# Edits to a minibinder against a Shewanella orphan protein

The target, an orphan protein from Shewanella: MEELINSAREINTKKLVVLCRLEPGCLGPDGAEHINTFCQIAERALVNLNADVCHWFLAPRLDKSLVEIQYSLAGKVLSRDKAVKFIGSFDQDLDDIEERFEDKLTQLINQYIARKRQT

The starting minibinder: QKLFDSFNPEQKKATEDFVEFVLEKLQELAAMSDKEVAELAKEYIQIGEKASEKLRAVLSEKDFKVRYDEIMGFLKGYIINKTATYDVLNN

Computed backbone of the complex, before any changes:
């Protein structure tokens, strides 16, 4: 079993890469000072979220022209429709996965803000 | 006191043999292009299902389903991943 798990991990499978850009203001009035550190911390906390099919990245949204959510597969940017199709091939639902992501992200934001106030 | 769900030596060996078989098929598929994996997908799934019959012969229906889904899931998951990746990127 362990050999099979290790072999499956090493062979060249692809995950849907989801880049989420966060507005600094989500961390409060001084959010610009914290957003880079928060993205790094939150990325680690999200590593196991639907990790069979998704790989999450967080970055600051420093320009309003940048989309909040960008999908890619094997280094190529995908439309949301193609991302939905890819996830659907595994009998999973991208809307449900994104809802879980948003819930977890909100929780992490609230925890980070609460920690700053208690220092 | 006793482990009720412990496999006996025959059941353990059949499980290990099926794991080794699936590992071998994954290694074969890993040497193929995404297109080749997509073309041979049904054949490799059928080969895995046929190989699982030896495991079925020594397990209860409930235990077989759990072990089959666990082990065969790696082969099916790999095939589905390569096929879906090829289709999404080329359509």
């Amino acid at each position: 079993m362990e050999e099979l798990i290790n072999s499956a991990r090493e062979i060249n499978t692809k995950k849907l890469v989801v880049l989420c850009r966060l507005e600094p203001g989500c961390l409060g009035p001084d959010g610009a000072e914290h957003i880079n550190t928060f993205c790094q911390i939150a990325e680690r906390a999200l590593v196991n979220l639907n990790a069979d099919v998704c790989h999450w990245f967080l970055a600051p949204r420093l320009d309003k022209s940048l989309v909040e959510i960008q999908y890619s597969l094997a280094g190529k940017v995908l439309s949301r429709d193609k991302a939905v199709k890819f996830i659907g091939s595994f009998d999973q639902d991208l809307d449900d996965i994104e809802e879980r992501f948003e819930d977890k992200l909100t929780q992490l934001i609230n925890q980070y803000i609460a920690r700053k106030r208690q220092t | 006191q006793k482990l009720f769900d412990s496999f006996n030596p025959e059941q353990k060996k059949a499980t290990e043999d099926f794991v080794e078989f699936v590992l071998e098929k994954l290694q074969e598929l890993a040497a193929m292009s995404d297109k080749e994996v997509a073309e041979l997908a049904k054949e490799y799934i059928q080969i895995g299902e046929k190989a699982s019959e030896k495991l079925r012969a020594v397990l209860s229906e409930k235990d077989f389903k759990v072990r089959y889904d666990e082990i065969m899931g790696f082969l099916k998951g790999y095939i589905i991943n390569k096929t879906a990746t090829y289709d999404v990127l080329n359509n």

All structures and outcomes here were computed, so each verdict reflects a prediction and not a laboratory measurement.

1. The candidate L23A+F74Y ranked lower than the starting design, which remained the parent sequence. Binder F74 had rested against target L4, I5 and A8, whereas tyrosine lay against target I5 and R9 and hydrogen-bonded to R9. The shortened binder A23 still reached target L4. Other contacts rearranged, with binder V22 leaving target L4 and binder D34 gaining a salt bridge to target K14. The new polar contacts may not have repaid the thinner hydrophobic packing around target L4, but neither edit could be blamed alone.

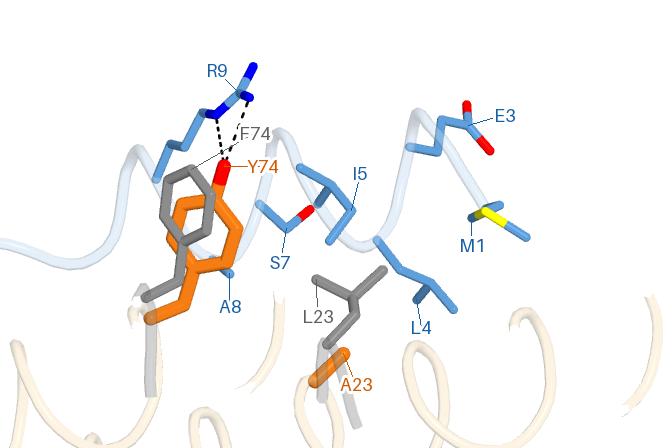
F74Y and L23A beside target L4, I5, A8 and R9, with old side chains in gray, new ones in orange and target residues in blue. Each close-up shows one of several predicted models, with close polar atoms joined by dashes; the text follows the consensus of the predictions, so the two can differ.

2. With L26I+A30E+R67E, predicted affinity decreased sharply. In the parent sequence, binder L26 and A30 both packed against target I11, while binder R67 only grazed target M1. The candidate could not be placed reliably, so its contacts were unknown. Putting a charged glutamate beside a hydrophobic isoleucine was one plausible cost.

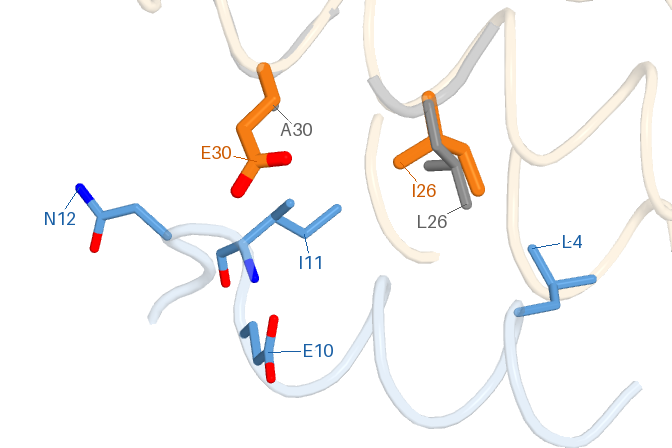
L26I and A30E overlaid on the parent pose, near target L4, E10, I11 and N12.

3. Y78F+D87M was predicted to be neutral and was not carried forward. Phenylalanine at binder position 78 covered target I11 and T13 as tyrosine had, suggesting that the ring mattered more than its hydroxyl. Binder position 87 made no lasting contact with the target as either aspartate or methionine.

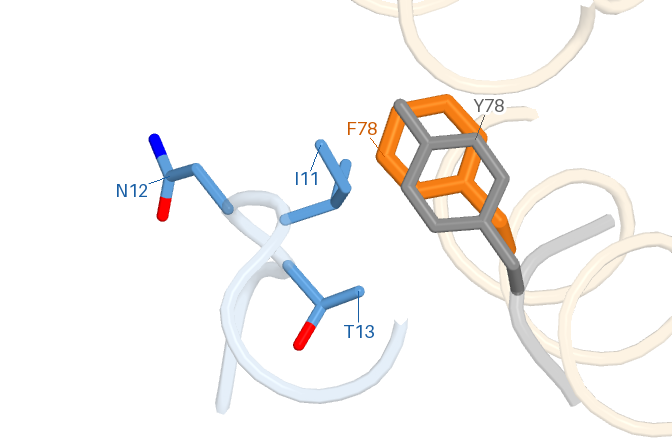
Y78F beside target I11, N12 and T13.

4. The candidate L23A+Y78I+A84L was expected to be a much weaker binder. Binder L23 had contacted target L4, binder Y78 had covered target I11 and T13, and binder A84 had sat against target F86. No dependable arrangement emerged after the edits. Shrinking the first two side chains could have left gaps, and enlarging the third could have caused crowding.

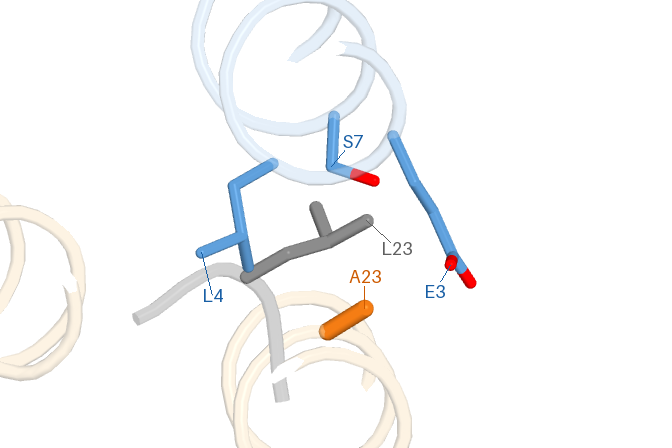
L23A beside target E3, L4 and S7.

5. I80T+N81M ranked higher and became the parent sequence. Binder T80 kept the isoleucine's contacts with target S89 and F90. Binder M81 still lay against target T13, K14 and F90, although it lost the asparagine's hydrogen bond to the K14 backbone. Farther away, binder F4 and E16 picked up target M1, and binder E20 replaced V22 and L23 against target L4. The local contacts did not explain the gain or show which edit produced it.

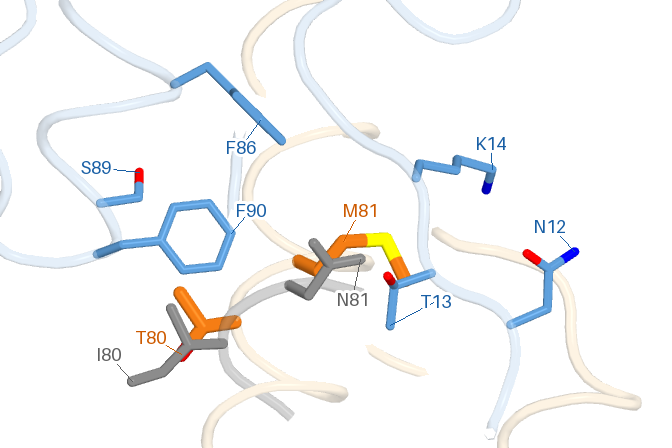
N81M and I80T among target T13, K14, S89 and F90.

6. M81Y+A84W was predicted to be strongly deleterious. Binder M81 had fitted against target T13, K14 and F90, and binder A84, about a helical turn away, against target F86. With bulky aromatic rings at both positions, the complex could not be modelled with confidence. This closely packed face of the helix probably lacked room for them.

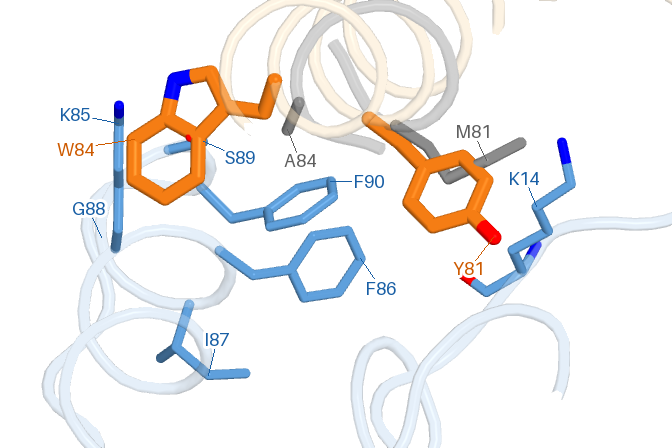
M81Y and A84W overlaid on the parent pose, near target K14, F86, S89 and F90.

7. The candidate E70F+A84S was predicted to bind far more weakly. Binder E70 had only brushed target I5 and R9, while binder A84 lay against target F86. There was no trustworthy new structure to compare. Serine is small, but it is more polar than alanine and less favorable in a helix, so small size alone might not suffice at position 84. The phenylalanine at binder position 70 could equally have been responsible.

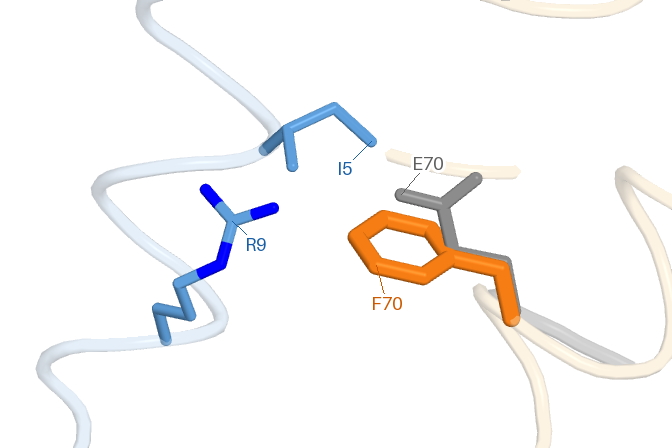
E70F overlaid on the parent pose, beside target I5 and R9.

8. With I71M+M81N, predicted affinity increased, and both edits entered the parent sequence. Restoring binder N81 recovered the hydrogen bond to the backbone of target K14 while preserving packing against target T13, K14 and F90. Binder M71 lightly touched target I5 and A8, where isoleucine had made no steady contact. An amide can satisfy a backbone polar group much better than methionine can, which offered a likely reason for the gain, though I71M may have contributed.

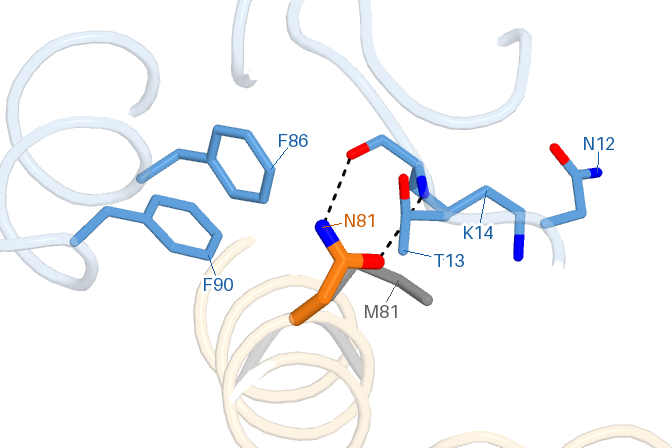
M81N beside target T13, K14 and F90.

9. E20K+G77F was predicted to be beneficial, and this candidate became the parent sequence. Binder G77, lacking a side chain, had made no stable contact with the target. Phenylalanine reached target T13, D52, V53 and F90, while binder position 20 contacted target L4 as either glutamate or lysine. Filling unused space with a hydrophobic ring was the more evident explanation, although the two edits were not tested separately.

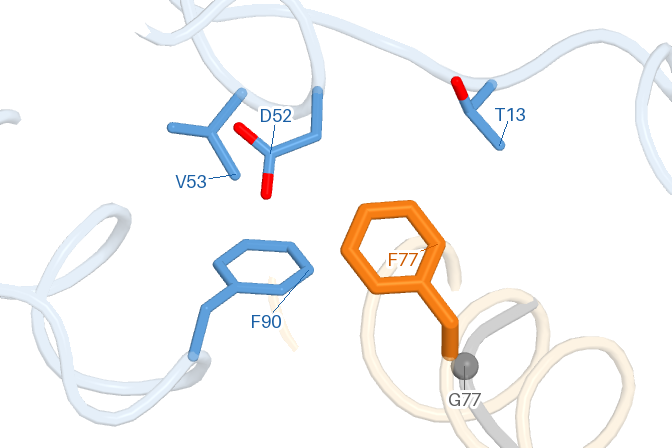
G77F among target T13, D52, V53 and F90.

10. The candidate K2L+L89K ranked far lower. Binder K2 had no regular partner on the target, but binder L89 had packed against target K76. The edited binder found no convincing placement. Leucine can lie along the hydrocarbon part of a lysine, whereas a second lysine brings a like charge, so repulsion from target K76 was a reasonable suspicion.

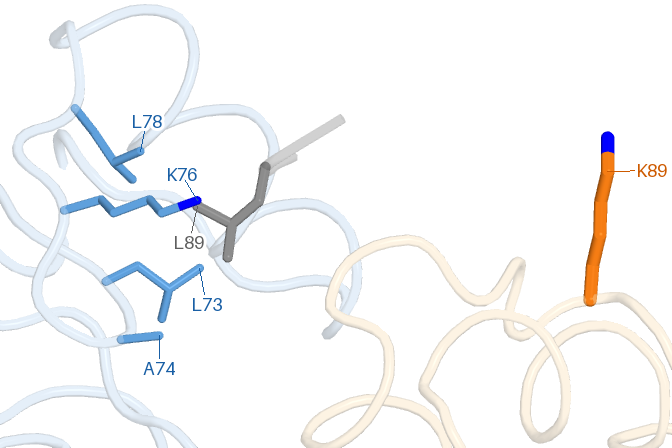
L89K overlaid on the parent pose, near target L73, A74, K76 and L78.

11. For R67F+L89F, predicted affinity decreased greatly. Binder R67 had grazed target I5 and binder L89 had rested on target K76, but neither phenylalanine held a steady contact. The whole binder shifted, separating its F77, T80 and V88 from target D52, S89 and K85, respectively. Hydrophobicity alone may not have been enough at position 89, where a rigid ring could fit less well than leucine, though R67F might also have driven the shift.

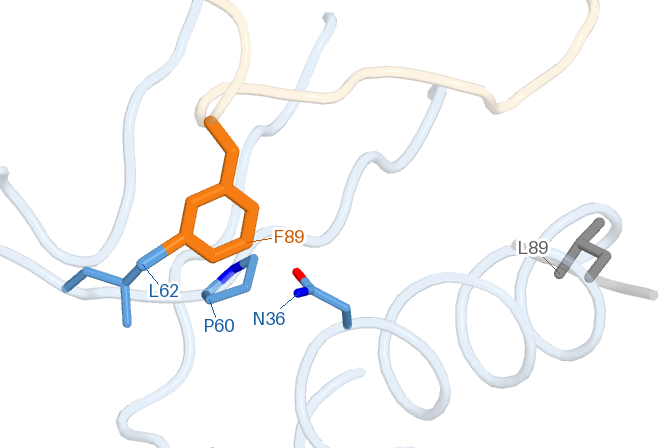
L89F with the parent binder overlaid on the candidate's pose, near target N36, P60 and L62.

12. The candidate Q1S+R67Y+Y78F was expected to be a stronger binder and took over as the parent sequence. Binder S1 gained a faint contact with target E2, binder Y67 skimmed target I5 as arginine had, and binder F78 stayed against target I11 and T13. These small differences did not account clearly for the improvement. Y78F had also appeared in neutral candidate 3, so there was little basis for crediting it alone.

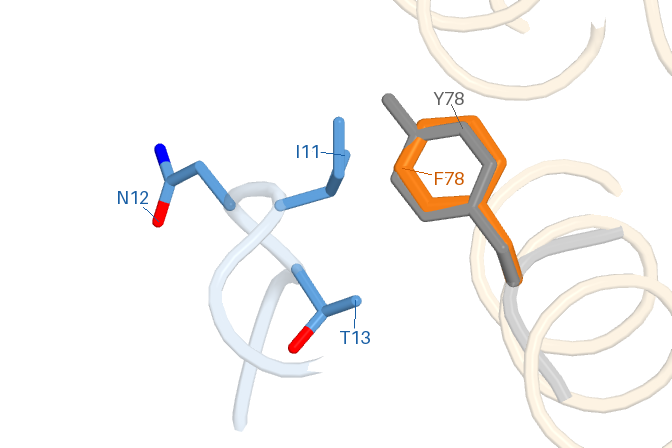
Y78F next to target I11, N12 and T13.

13. V19Q+N91Q was predicted to bind more weakly. Binder V19 had nestled among target M1, L4 and I5, but glutamine retained only M1, and binder L26 also lost target I11. Binder Q91 formed a backbone hydrogen bond with target K82, where asparagine had only brushed target K82 and K85. That bond apparently did not compensate for putting a polar amide into a hydrophobic patch.

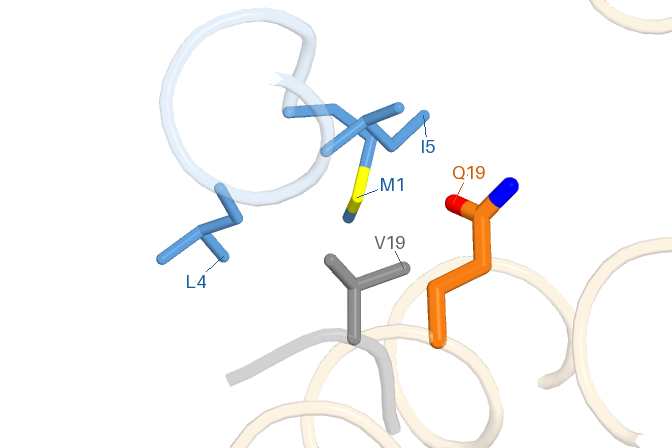
V19Q beside target M1, L4 and I5.

14. The candidate M71L+T85R ranked much lower. Binder L71 lost the methionine's light contacts with target I5 and A8. Binder R85 kept the threonine's contact with target L73 and also reached target K14, but binder N81 no longer packed against that lysine, and binder V88 lost target L73. A long, positive side chain beside target K14 may have disturbed its neighbors, so that an added contact cost more than it supplied.

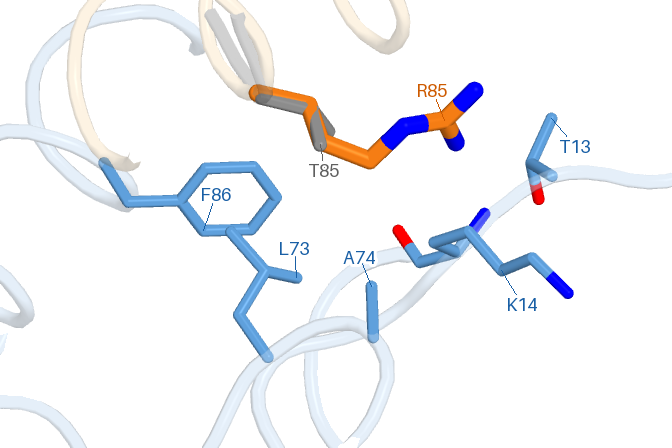
T85R near target T13, K14, L73 and F86.

15. With A57E+F74L, predicted affinity was essentially unchanged, and the parent sequence was retained. Binder position 57 had no steady target contact before or after. Binder L74 kept the phenylalanine's contacts with target A8 and R9 but lost target I5, against which binder Y67 and E70 now packed. These neighbors may have compensated for the smaller side chain.

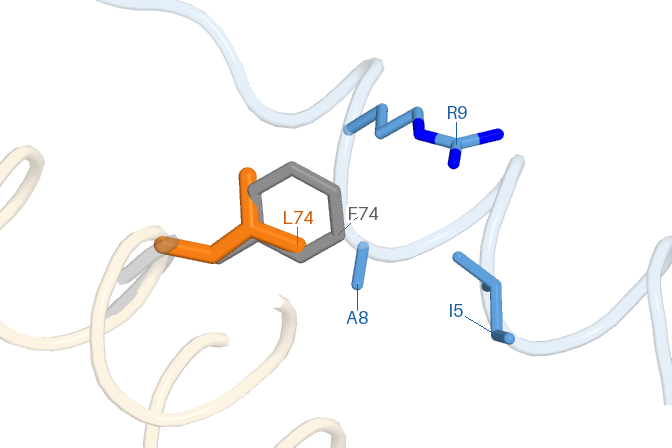
F74L beside target I5, A8 and R9.

16. V19K+F77V was predicted to be highly deleterious. Binder K19 only grazed target I5, giving up the valine's packing against target M1, L4 and I5. Binder V77 scarcely reached target F90 and lost target T13, D52 and V53 altogether. Binder F4, L23 and L26 shed contacts too. Introducing charge at one patch and removing bulk at another probably loosened both parts of the interface.

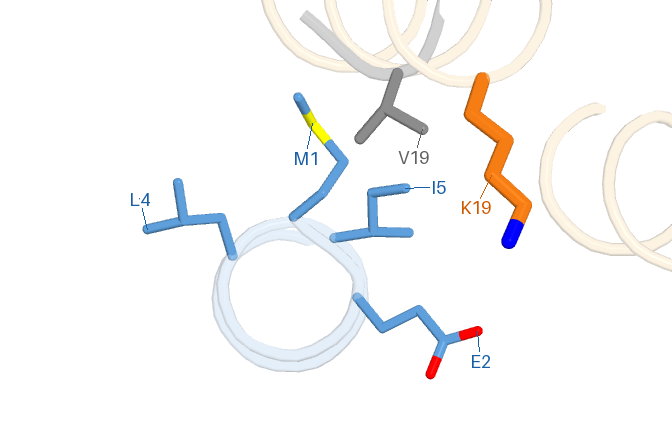
V19K near target M1, E2, L4 and I5.

17. The candidate F74Y+F77H ranked about level with the parent sequence and was not adopted. Binder H77 kept target D52 and F90, lost target T13 and V53, and added a hydrogen bond to the D52 backbone. Binder Y74 kept target A8 and R9 while binder M71 took over target I5, and the salt bridge from binder E70 to target R9 disappeared. Gains and losses may have balanced. F74Y had also been part of lower-ranking candidate 1, a reminder that a combined result cannot be assigned to one edit.

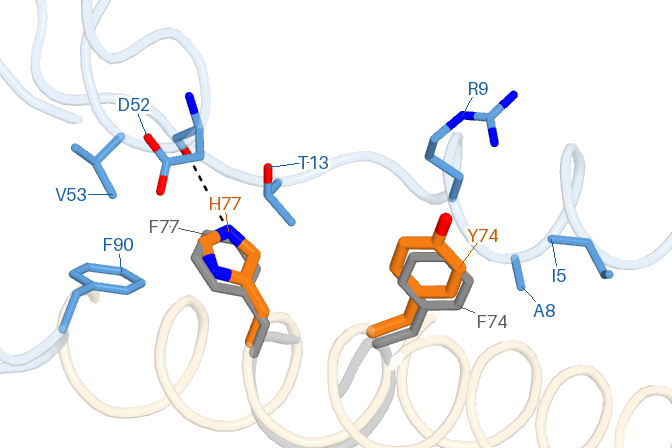
F77H and F74Y near target I5, A8, R9, D52 and F90.

18. A14I+T80I+T85V was expected to be a far weaker binder. Binder A14 had made no consistent target contact, binder T80 had lain against target S89 and F90, and binder T85 against target L73. No reliable complex was obtained, leaving the cause unresolved. Isoleucine had been accommodated at position 80 in the starting design, so the other edits, or the combination, may have mattered more than T80I alone.

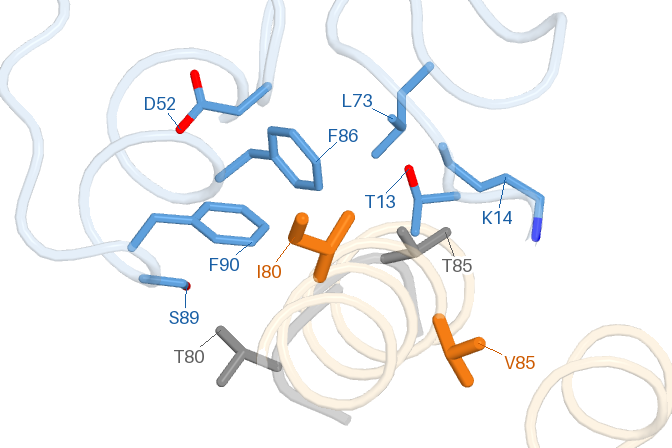
T80I and T85V overlaid on the parent pose, near target K14, L73, S89 and F90.

The best design overall was candidate 12, which ranked far higher than the start and had a confidently predicted interface. It carried Q1S+E20K+R67Y+I71M+G77F+Y78F+I80T.

Its sequence: SKLFDSFNPEQKKATEDFVKFVLEKLQELAAMSDKEVAELAKEYIQIGEKASEKLRAVLSEKDFKVYYDEMMGFLKFFITNKTATYDVLNN

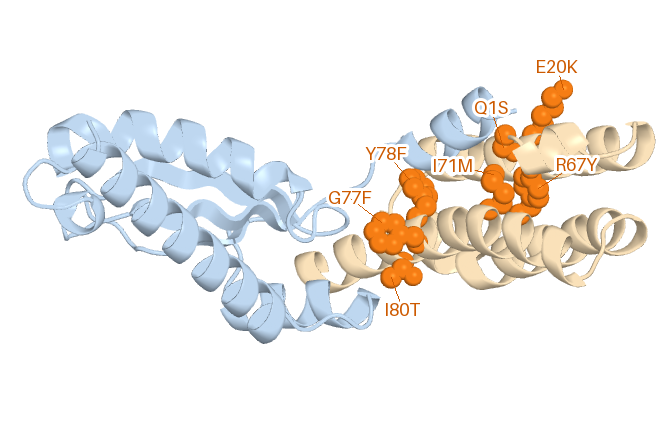
The whole final complex, with the target in pale blue, the binder in pale orange and side chains that differ from the start as orange spheres.

The predictions favored mostly hydrophobic cover for the target's N-terminal stretch from M1 to I11, supplied by binder V19, L23 and L26 on the second helix and F74 and F78 on the fourth. Binder E70 added a salt bridge to target R9. Position 19 appeared to need a nonpolar side chain, whereas position 74 accepted leucine or tyrosine in some combinations, and position 78 accepted either phenylalanine or tyrosine.

Along the rest of the binder's fourth helix, the predictions favored a ring at 77 against target D52 and F90, threonine at 80, and asparagine at 81 to hydrogen-bond with the backbone of target K14. The highest-ranking design also kept a small alanine at 84 against target F86, threonine at 85 against target L73, and aliphatic binder V88 and L89 over the target loop bearing L73, K76 and L78. The binder changes to avoid were polarity or charge at 19, glutamate at 30, a short side chain at 77, tyrosine at 81, bulk or polarity at 84, arginine at 85, and lysine or phenylalanine at 89. Because every candidate combined edits, each of these preferences remains an inference from the predictions.